The target is a helix-turn-helix XRE-family like protein: MNVSKIDQFCKLHGLSRTDLEAAAGLSNGAIGKWERSVYGPSISQLMKVARYFKVSVDKLLVEEGGKIE

The starting binder is an antibody Fv, its heavy (H:) and light (L:) chains each numbered sequentially: VH: EVQLLESGGGLVQPGGSLRLSCAASGFSFSDYEMSWVRQAPGKGLEWVSSIDTGSNDIYYADSVKGRFTISRDNSKNTLYLQMNSLRAEDTAVYYCARGKDKSGSAKRGLDVWGQGTTVTVSS VL: QAVLTQPASLSASPGASASLTCTLRSGLEVDRRNIYWYQQKPGSPPQYLLRYLPETVKQQGSGVPSRFSGSKDASANAGILLISGLQSEDEADYYCMITTEDTYVFGGGTKLTVL

This is the structural model for those sequences.
Amino acid sequence: MNVSKIDQFCKLHGLSRTDLEAAAGLSNGAIGKWERSVYGPSISQLMKVARYFKVSVDKLLVEEGGKIE
Amino acid sequence: EVQLLESGGGLVQPGGSLRLSCAASGFSFSDYEMSWVRQAPGKGLEWVSSIDTGSNDIYYADSVKGRFTISRDNSKNTLYLQMNSLRAEDTAVYYCARGKDKSGSAKRGLDVWGQGTTVTVSS
Amino acid sequence: QAVLTQPASLSASPGASASLTCTLRSGLEVDRRNIYWYQQKPGSPPQYLLRYLPETVKQQGSGVPSRFSGSKDASANAGILLISGLQSEDEADYYCMITTEDTYVFGGGTKLTVL
Repeated sequence: MNVSKIDQFCKLHGLSRTDLEAAAGLSNGAIGKWERSVYGPSISQLMKVARYFKVSVDKLLVEEGGKIE
Repeated sequence: EVQLLESGGGLVQPGGSLRLSCAASGFSFSDYEMSWVRQAPGKGLEWVSSIDTGSNDIYYADSVKGRFTISRDNSKNTLYLQMNSLRAEDTAVYYCARGKDKSGSAKRGLDVWGQGTTVTVSS
Repeated sequence: QAVLTQPASLSASPGASASLTCTLRSGLEVDRRNIYWYQQKPGSPPQYLLRYLPETVKQQGSGVPSRFSGSKDASANAGILLISGLQSEDEADYYCMITTEDTYVFGGGTKLTVL
């Protein structure tokens, strides 16, 4: 999964990935595993992040026309 | 024992230059973001600049942009602050502080501080 | 507008509790954000006390007594440092700090006097 939107939300809130993982009830290193995994997170895991930031899940996903290389 | 030791402070005229150093010991310096924070006499703390582990991400307070340059030498466990075009308002105690590590662990913020080095800019 | 606002001074008696506030300006939200606290005694560098996120994510600085604790008041958009069982050595300046994108921002500090 492309985690760049999650990293952007962390940066806006002054959080590390580890802070988010702990505060949203994720295992340590979960975001790094999502980044490297072919399968990505479960919907349940992604919803924990969405609920923490009070956004819909689509705000955590990378859309066409995102970051330019 | 984790320690940060600043040096290079002194008296300088306005428009002058000064280079501060911070020697780190007791931890893996290359794994940590490092910062400079200053405190004018009788005043509060003001963040000055930060540098990441590889010197790729460097940030400055607006008050010092274009005049100050932060750098590091990981082989010498040393942080630097080159201060040019010094002004009276730069008069302060300058602290070296350790930031987050490269793993993004819960040890964040400025958790270890040096004793500070005093810079006086006087006409 | 200051990014972080702290009262300039606060007094409390030995053995009592002190509640030090750190208010974020409009446009910044105290929830879902680390609030860092530092103690500085005259002639000394600041010392890291603790950081506070939600109650499940909290870190105490090395050697910092448990009578120092953090919390938040979301309705006031403020971080709170609570010092219980006040001792004379707690007389110091106290700074809050947040990180915003790529910068660190300190509050103006509160001088705590123990009378």

All the structures and outcomes here are computed by a prediction model rather than measured, so real binding may differ.

## Step 1: H:A106T

H:A106T is predicted to be indistinguishable from the starting design, our incumbent. The alanine, in CDR-H3, only grazes T18 of the target (target residues carry no chain prefix), and threonine finds no lasting partner. Elsewhere, L:R32 settles against target H13 and hydrogen-bonds to it through its backbone, with no net benefit. The swap is dropped.

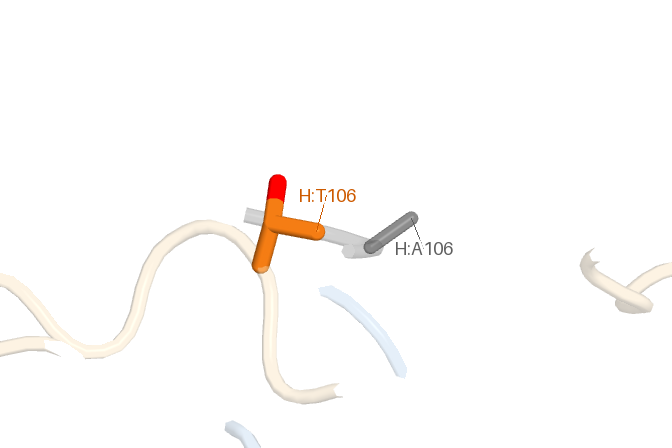
H:A106T, with the old side chain in gray and the new one in orange; target residues are blue in close-ups, though none is near enough to appear here. These views use one predicted model apiece and draw its polar contacts as dashes; the discussion ignores those that don't recur across predictions.

## Step 2: H:R108K

The computed affinity of the H:R108K variant comes out about even with the incumbent's. This CDR-H3 arginine rests on target S16. Lysine keeps the positive charge but lets go of the serine, while the L:R32 backbone gains a hydrogen bond to target H13. Either the S16 contact is worth little or the changes offset each other. Arginine stays.

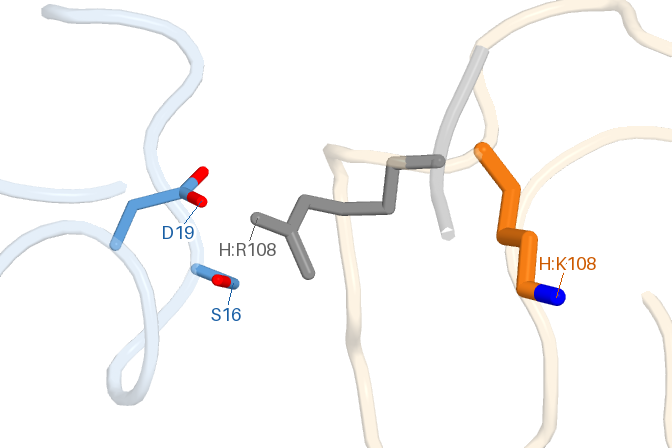
H:R108K beside target S16 and D19.

## Step 3: H:A106Q

After H:A106Q, modelled binding remains comparable to the incumbent's. Glutamine is longer than alanine and has an amide that can form hydrogen bonds, yet it merely trades a glancing touch on target T18 for one on S16. The extra reach seems to buy nothing, and the incumbent stands.

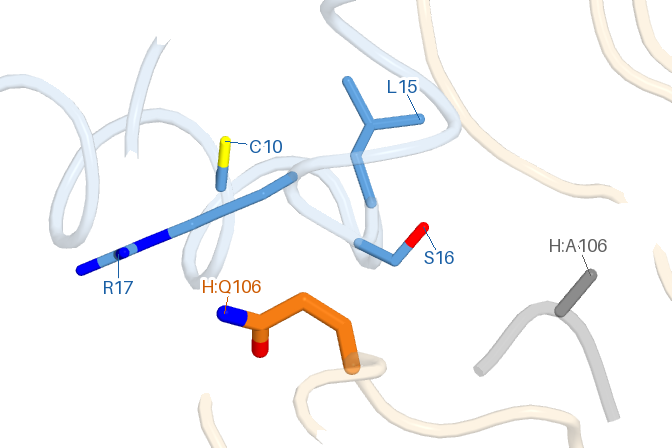
H:A106Q near target C10, L15, S16 and R17, with the old binder laid onto the new pose.

## Step 4: H:S105T + L:R33K

H:S105T + L:R33K is predicted to impair binding. In the incumbent, H:S105 in CDR-H3 has no stable contact, and L:R33 in CDR-L1 only brushes target L12, H13 and L15. Both swaps are chemically conservative, yet the variant cannot be placed on the target with confidence. Such faint contacts don't explain the loss, and neither swap can be singled out. Both are discarded.

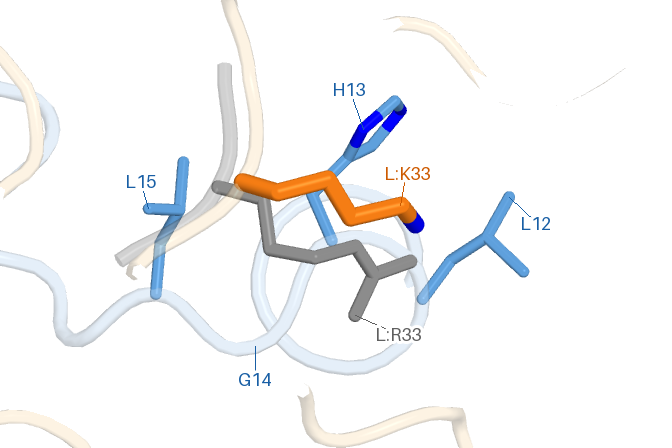
L:R33K with the target stretch from L12 to L15.

## Step 5: L:N34Y + L:V57W

With L:N34Y + L:V57W, binding is expected to decrease relative to the incumbent. L:N34 in CDR-L1 hydrogen-bonds to target D19, and L:V57 in CDR-L2 lies against A22 and A23 on a target helix. The variant has no reliable pose to inspect. Alanines allow a close approach, so a large aromatic ring may not fit there, and tyrosine may be too long to replace asparagine beside D19. Either swap could be responsible, and neither is kept.

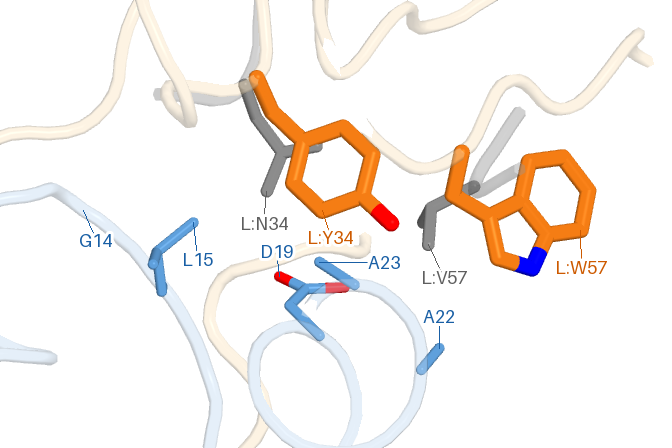
L:N34Y + L:V57W laid onto the earlier design's pose, with target G14, L15, D19, A22 and A23.

## Step 6: L:L53E

The L:L53E variant shows reduced binding in the prediction. The CDR-L2 leucine nestles against target L15 and D19, and with glutamate in its place the binding pose becomes uncertain. A plausible reading is that a carboxylate makes a poor partner for the greasy L15 and is repelled by the negative D19. The incumbent keeps its leucine.

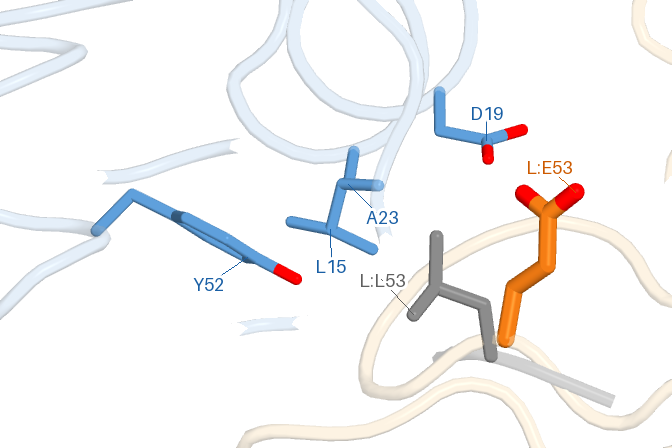
L:L53E laid onto the earlier design's pose, among target L15, D19, A23 and Y52.

## Step 7: L:L53N

L:L53N is flagged by the model as probably looser than the incumbent. Asparagine is neutral and close to leucine in size, but the packing on target L15 and D19 again gives way to an unresolved pose. Charge repulsion alone therefore cannot cover both swaps. What they share is a polar group replacing a hydrophobic one, which suggests that nonpolar packing matters here. Leucine stays.

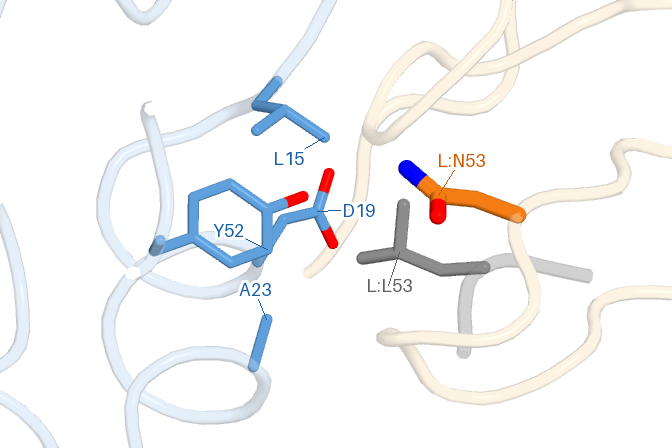
L:L53N with target L15, D19, A23 and Y52.

## Step 8: L:R33T

Set against the incumbent, the predicted affinity of L:R33T comes out ahead. The long arginine skims target L12, H13 and L15, whereas threonine skims only H13. The gains appear at other residues: L:R32 now packs against target H13 and hydrogen-bonds to it through its backbone, and L:T56 meets target A23.

A short, branched side chain may help CDR-L1 sit closer to the target. That is at most part of the story, since the same L:R32 contacts bring no benefit in step 1. The L:R33T variant becomes the incumbent.

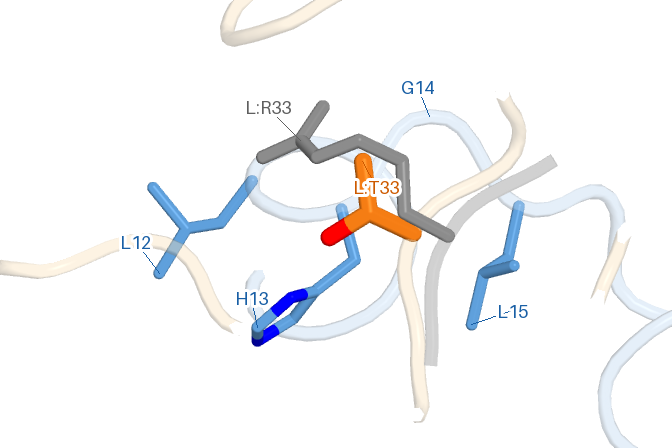
L:R33T alongside target L12, H13, G14 and L15.

## Step 9: L:R51H

After L:R51H, computed binding deteriorates sharply. Although L:R51 is a framework residue, it forms a salt bridge with target D19. Histidine is shorter and mostly uncharged at neutral pH, so it probably supplies neither the reach nor the charge for that pairing, and the model finds no convincing placement for the variant. Arginine is retained.

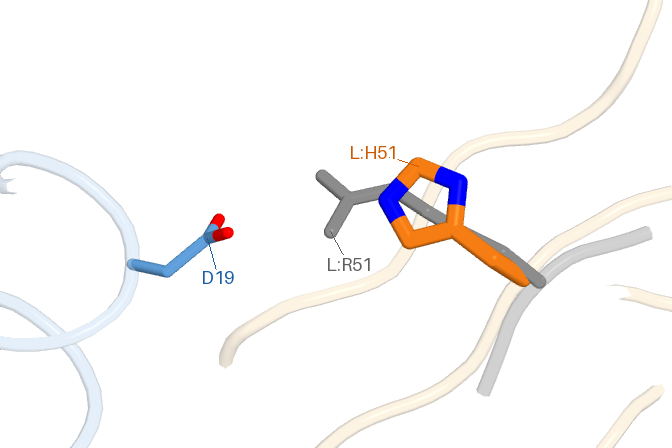
L:R51H and target D19.

## Step 10: L:R32P

L:R32P is predicted to improve binding by a wide margin. The CDR-L1 arginine is already busy: it lies against target H13, Y52, F53 and K54, with hydrogen bonds to H13 and the Y52 backbone. But it also holds a positive charge close to that of K54. Proline keeps the packing on H13, Y52 and F53, and its backbone accepts a hydrogen bond from Y52.

Nearby, L:D31 now packs against target K54 and forms a salt bridge with it, and L:N34 gains contact with target L15, although L:T56 lifts off A22 and A23. The likely explanation is that repulsion at K54 gives way to attraction, while proline's compact ring suits the aromatic patch and may stiffen the loop. The swap joins L:R33T in the incumbent.

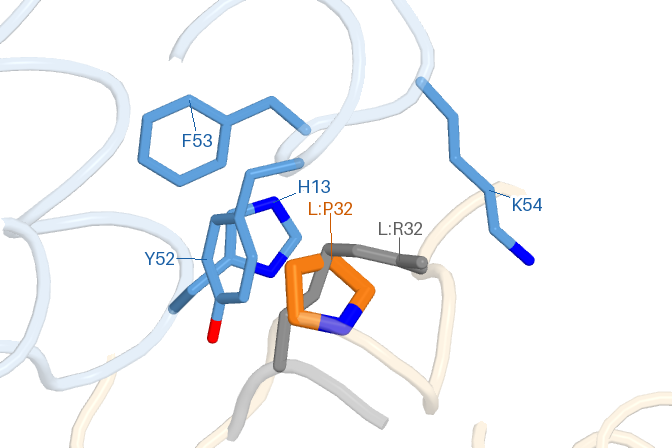
L:R32P with target H13, Y52, F53 and K54.

## Step 11: H:S105K + L:Y36P

With H:S105K + L:Y36P, binding is expected to stay about level with the incumbent. The heavy-chain position goes from grazing target S16 to hydrogen-bonding with it through the backbone, and H:K107 comes to rest on target L15. In CDR-L1, proline loses the tyrosine's faint touch on target G14, and L:N34 gives up its packing on L15 and its hydrogen bond to D19. Gains on one chain may cancel losses on the other. Neither swap is carried forward.

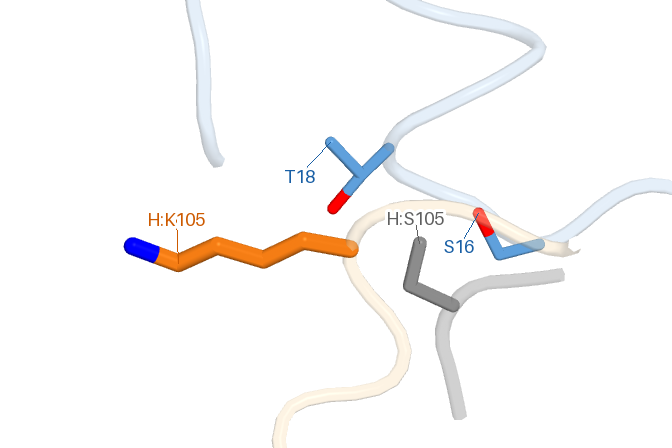
H:S105K near target S16 and T18, with the old binder laid onto the new pose.

## Step 12: L:P32I + L:T99M

The L:P32I + L:T99M variant shows greatly reduced predicted binding. Isoleucine still meets target H13 and Y52, but lacks proline's contact with F53 and its backbone hydrogen bond to Y52. L:D31 loses its packing and salt bridge with target K54, and L:L28 leaves target L12. In CDR-L3, methionine preserves threonine's backbone-to-backbone hydrogen bond with target G14. The losses cluster in CDR-L1, which points toward the removal of proline, though methionine cannot be cleared. The pair is dropped.

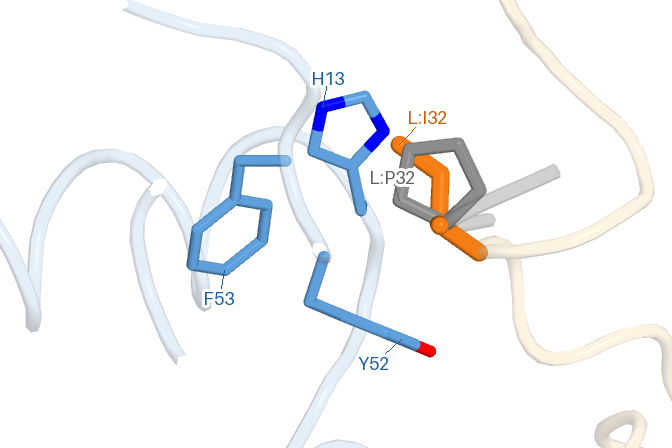
L:P32I against target H13, Y52 and F53.

## Step 13: L:P32V + L:T100R

L:P32V + L:T100R is modelled as much looser than the incumbent. Like isoleucine, valine holds on to target H13 and Y52 but loses F53 and the hydrogen bond to Y52. In CDR-L3, L:T100 hydrogen-bonds to the backbone of target L12, whereas arginine only brushes K11 and L12. Also gone are the packing of L:L28 on L12, that of L:D31 on K54, and a hydrogen bond from L:T33 to H13.

Being small and hydrophobic may not be enough to stand in for proline, but both sites lose contacts and either could drive the result. The incumbent is unchanged.

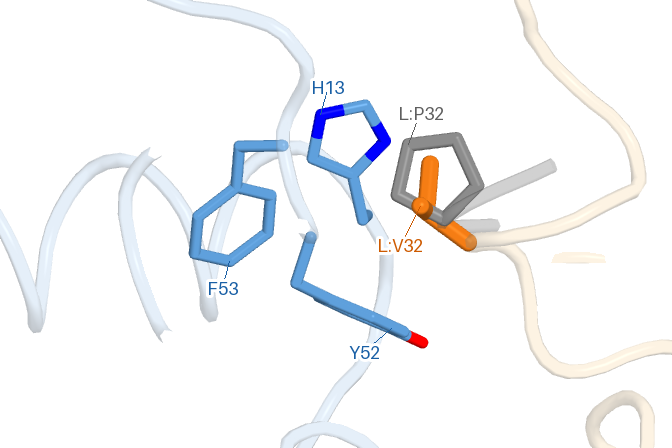
L:P32V against target H13, Y52 and F53.

## Step 14: L:E55D

The modelled affinity of L:E55D comes out roughly even with the incumbent's. The swap shortens a CDR-L2 side chain by one carbon and preserves its negative charge. Neither version engages the target consistently, so there appears to be little to gain or lose. Glutamate stays.

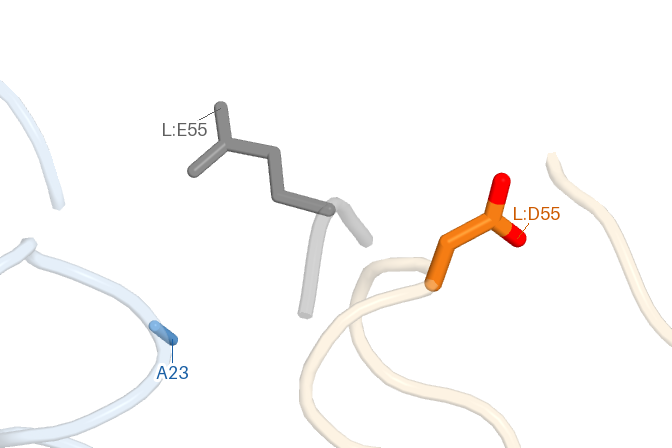
L:E55D near target A23.

## Step 15: H:R108G + L:T100R

After H:R108G + L:T100R, predicted binding deteriorates badly. H:R108 has no lasting target contact in the current incumbent, and neither does glycine. L:T100R again exchanges a hydrogen bond to the target L12 backbone for a light touch on K11 and L12. L:L28 comes away from L12, and L:T99 loses its backbone pairing with target G14.

L:T100R is common to this loss and that of step 13, suggesting that a long, charged side chain disturbs the close fit of CDR-L3. It is not tested alone, however, and glycine could make CDR-H3 floppier. Both swaps are rejected.

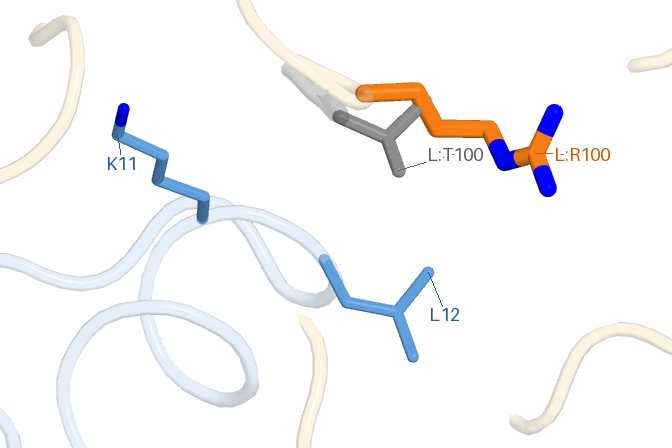
L:T100R with target K11 and L12.

## Step 16: L:N34L

With L:N34L in place, binding is expected to hold about level with the incumbent. Asparagine pairs backbones with target H13, hydrogen-bonds to D19 and the G14 backbone, and leans on L15. Leucine keeps only the backbone pairing, so the contacts don't readily explain the tie. One possibility is that those polar bonds only just repay the cost of pulling asparagine out of water. The swap is not adopted.

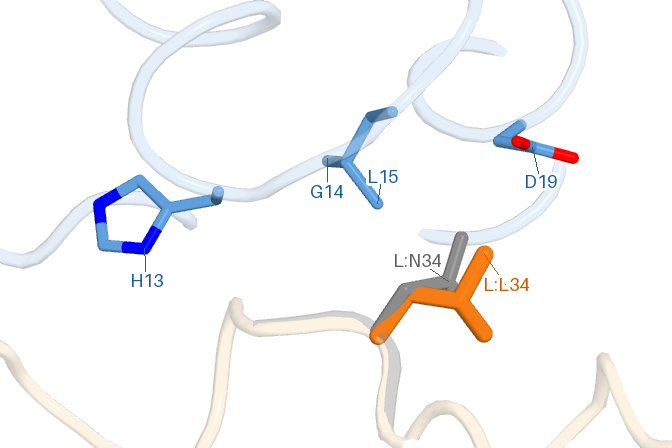
L:N34L among target H13, G14, L15 and D19.

## Step 17: H:A106T + L:T99I

The H:A106T + L:T99I variant shows improved binding in the model. H:A106 has no settled contact in the incumbent, but threonine's hydroxyl gives the position a way to hydrogen-bond, and it now bonds to target D19. L:I99 preserves the backbone pairing with target G14, and is branched like threonine but more hydrophobic.

H:A106T alone makes no difference in step 1, where it has no such bond. Its new contact might depend on the altered CDR-L1 or on L:T99I, so the credit belongs to the pair. Both enter the incumbent.

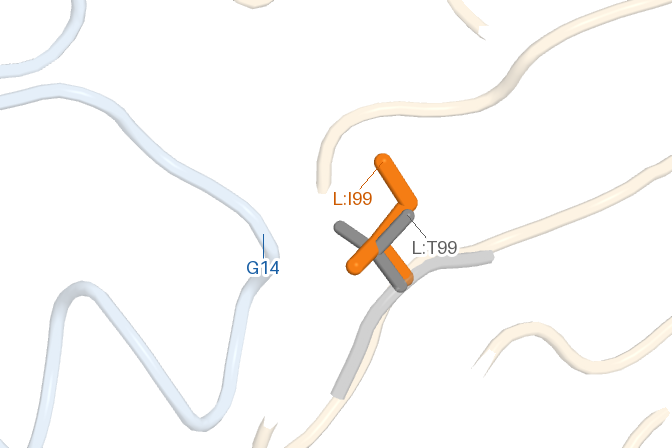
L:T99I next to target G14.

## Step 18: H:S103D

H:S103D is predicted to make little or no difference to binding. It adds a negative charge to CDR-H3, but neither serine nor aspartate holds a contact with the target, so the charge presumably has nothing to act on. The incumbent stands.

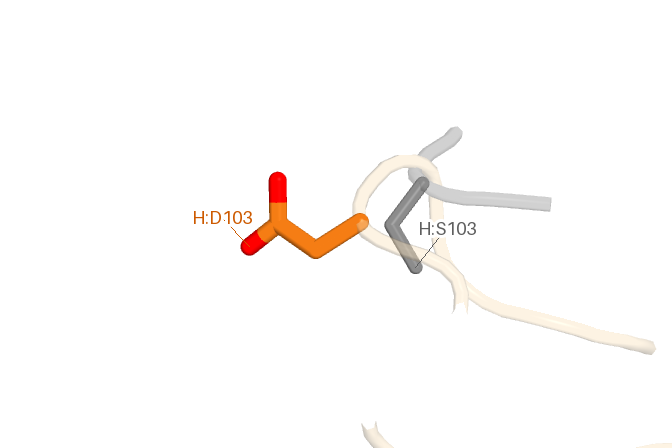
H:S103D, with no target residue close enough to be drawn.

## The resulting design

The best design overall carries H:A106T + L:R32P + L:R33T + L:T99I. It is predicted to bind far better than the starting antibody, and its interface is modelled with confidence.

Its sequence is: VH: EVQLLESGGGLVQPGGSLRLSCAASGFSFSDYEMSWVRQAPGKGLEWVSSIDTGSNDIYYADSVKGRFTISRDNSKNTLYLQMNSLRAEDTAVYYCARGKDKSGSTKRGLDVWGQGTTVTVSS VL: QAVLTQPASLSASPGASASLTCTLRSGLEVDPTNIYWYQQKPGSPPQYLLRYLPETVKQQGSGVPSRFSGSKDASANAGILLISGLQSEDEADYYCMIITEDTYVFGGGTKLTVL

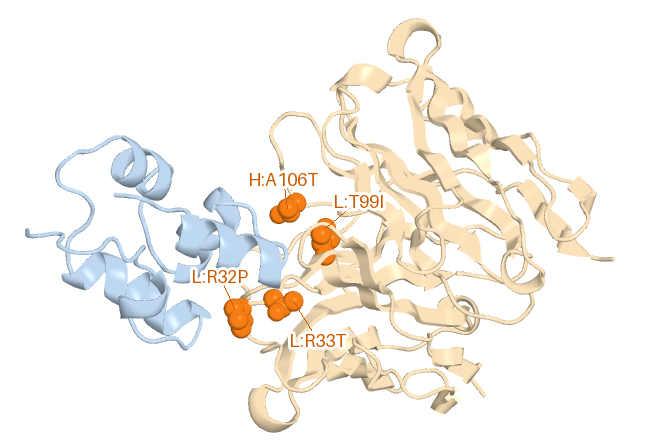
The whole final complex, with the target in pale blue, the binder in pale orange and the side chains that differ from the start as orange spheres.

## What this target wants

The predictions favor an interface carried mostly by the light chain. At the target's aromatic patch of H13, Y52 and F53, they favor proline at L:32, with a short threonine beside it at L:33. The neighboring target K54 is best met by acidic residues, here L:E29 and L:D31, rather than by another positive charge. Isoleucine and valine look like poor substitutes for the proline, although each is tried only alongside a second swap.

Around target D19, the models favor a salt bridge from L:R51, accompanied by hydrogen bonds from H:T106 and L:N34, the last of which can give way to leucine at little predicted cost. The nearby target L15, A22 and A23 suit modest hydrophobic side chains, supplied by L:L53, L:P54 and L:V57.

Along target K11 to G14, the favored fit relies heavily on backbone hydrogen bonds: L:I99 pairs with G14, L:E101 pairs with K11, and the small, polar L:T100 bonds to the L12 backbone. L:L28 adds hydrophobic packing on L12, and L:D102 answers the charge of K11.

The predictions argue against polar replacements for L:L53 and against trading L:R51 for histidine. More tentatively, because the evidence comes from paired swaps, they disfavor arginine at L:100 and large aromatics at L:34 and L:57. They offer little reward for small changes at positions such as L:55 and H:103, which do not engage the target.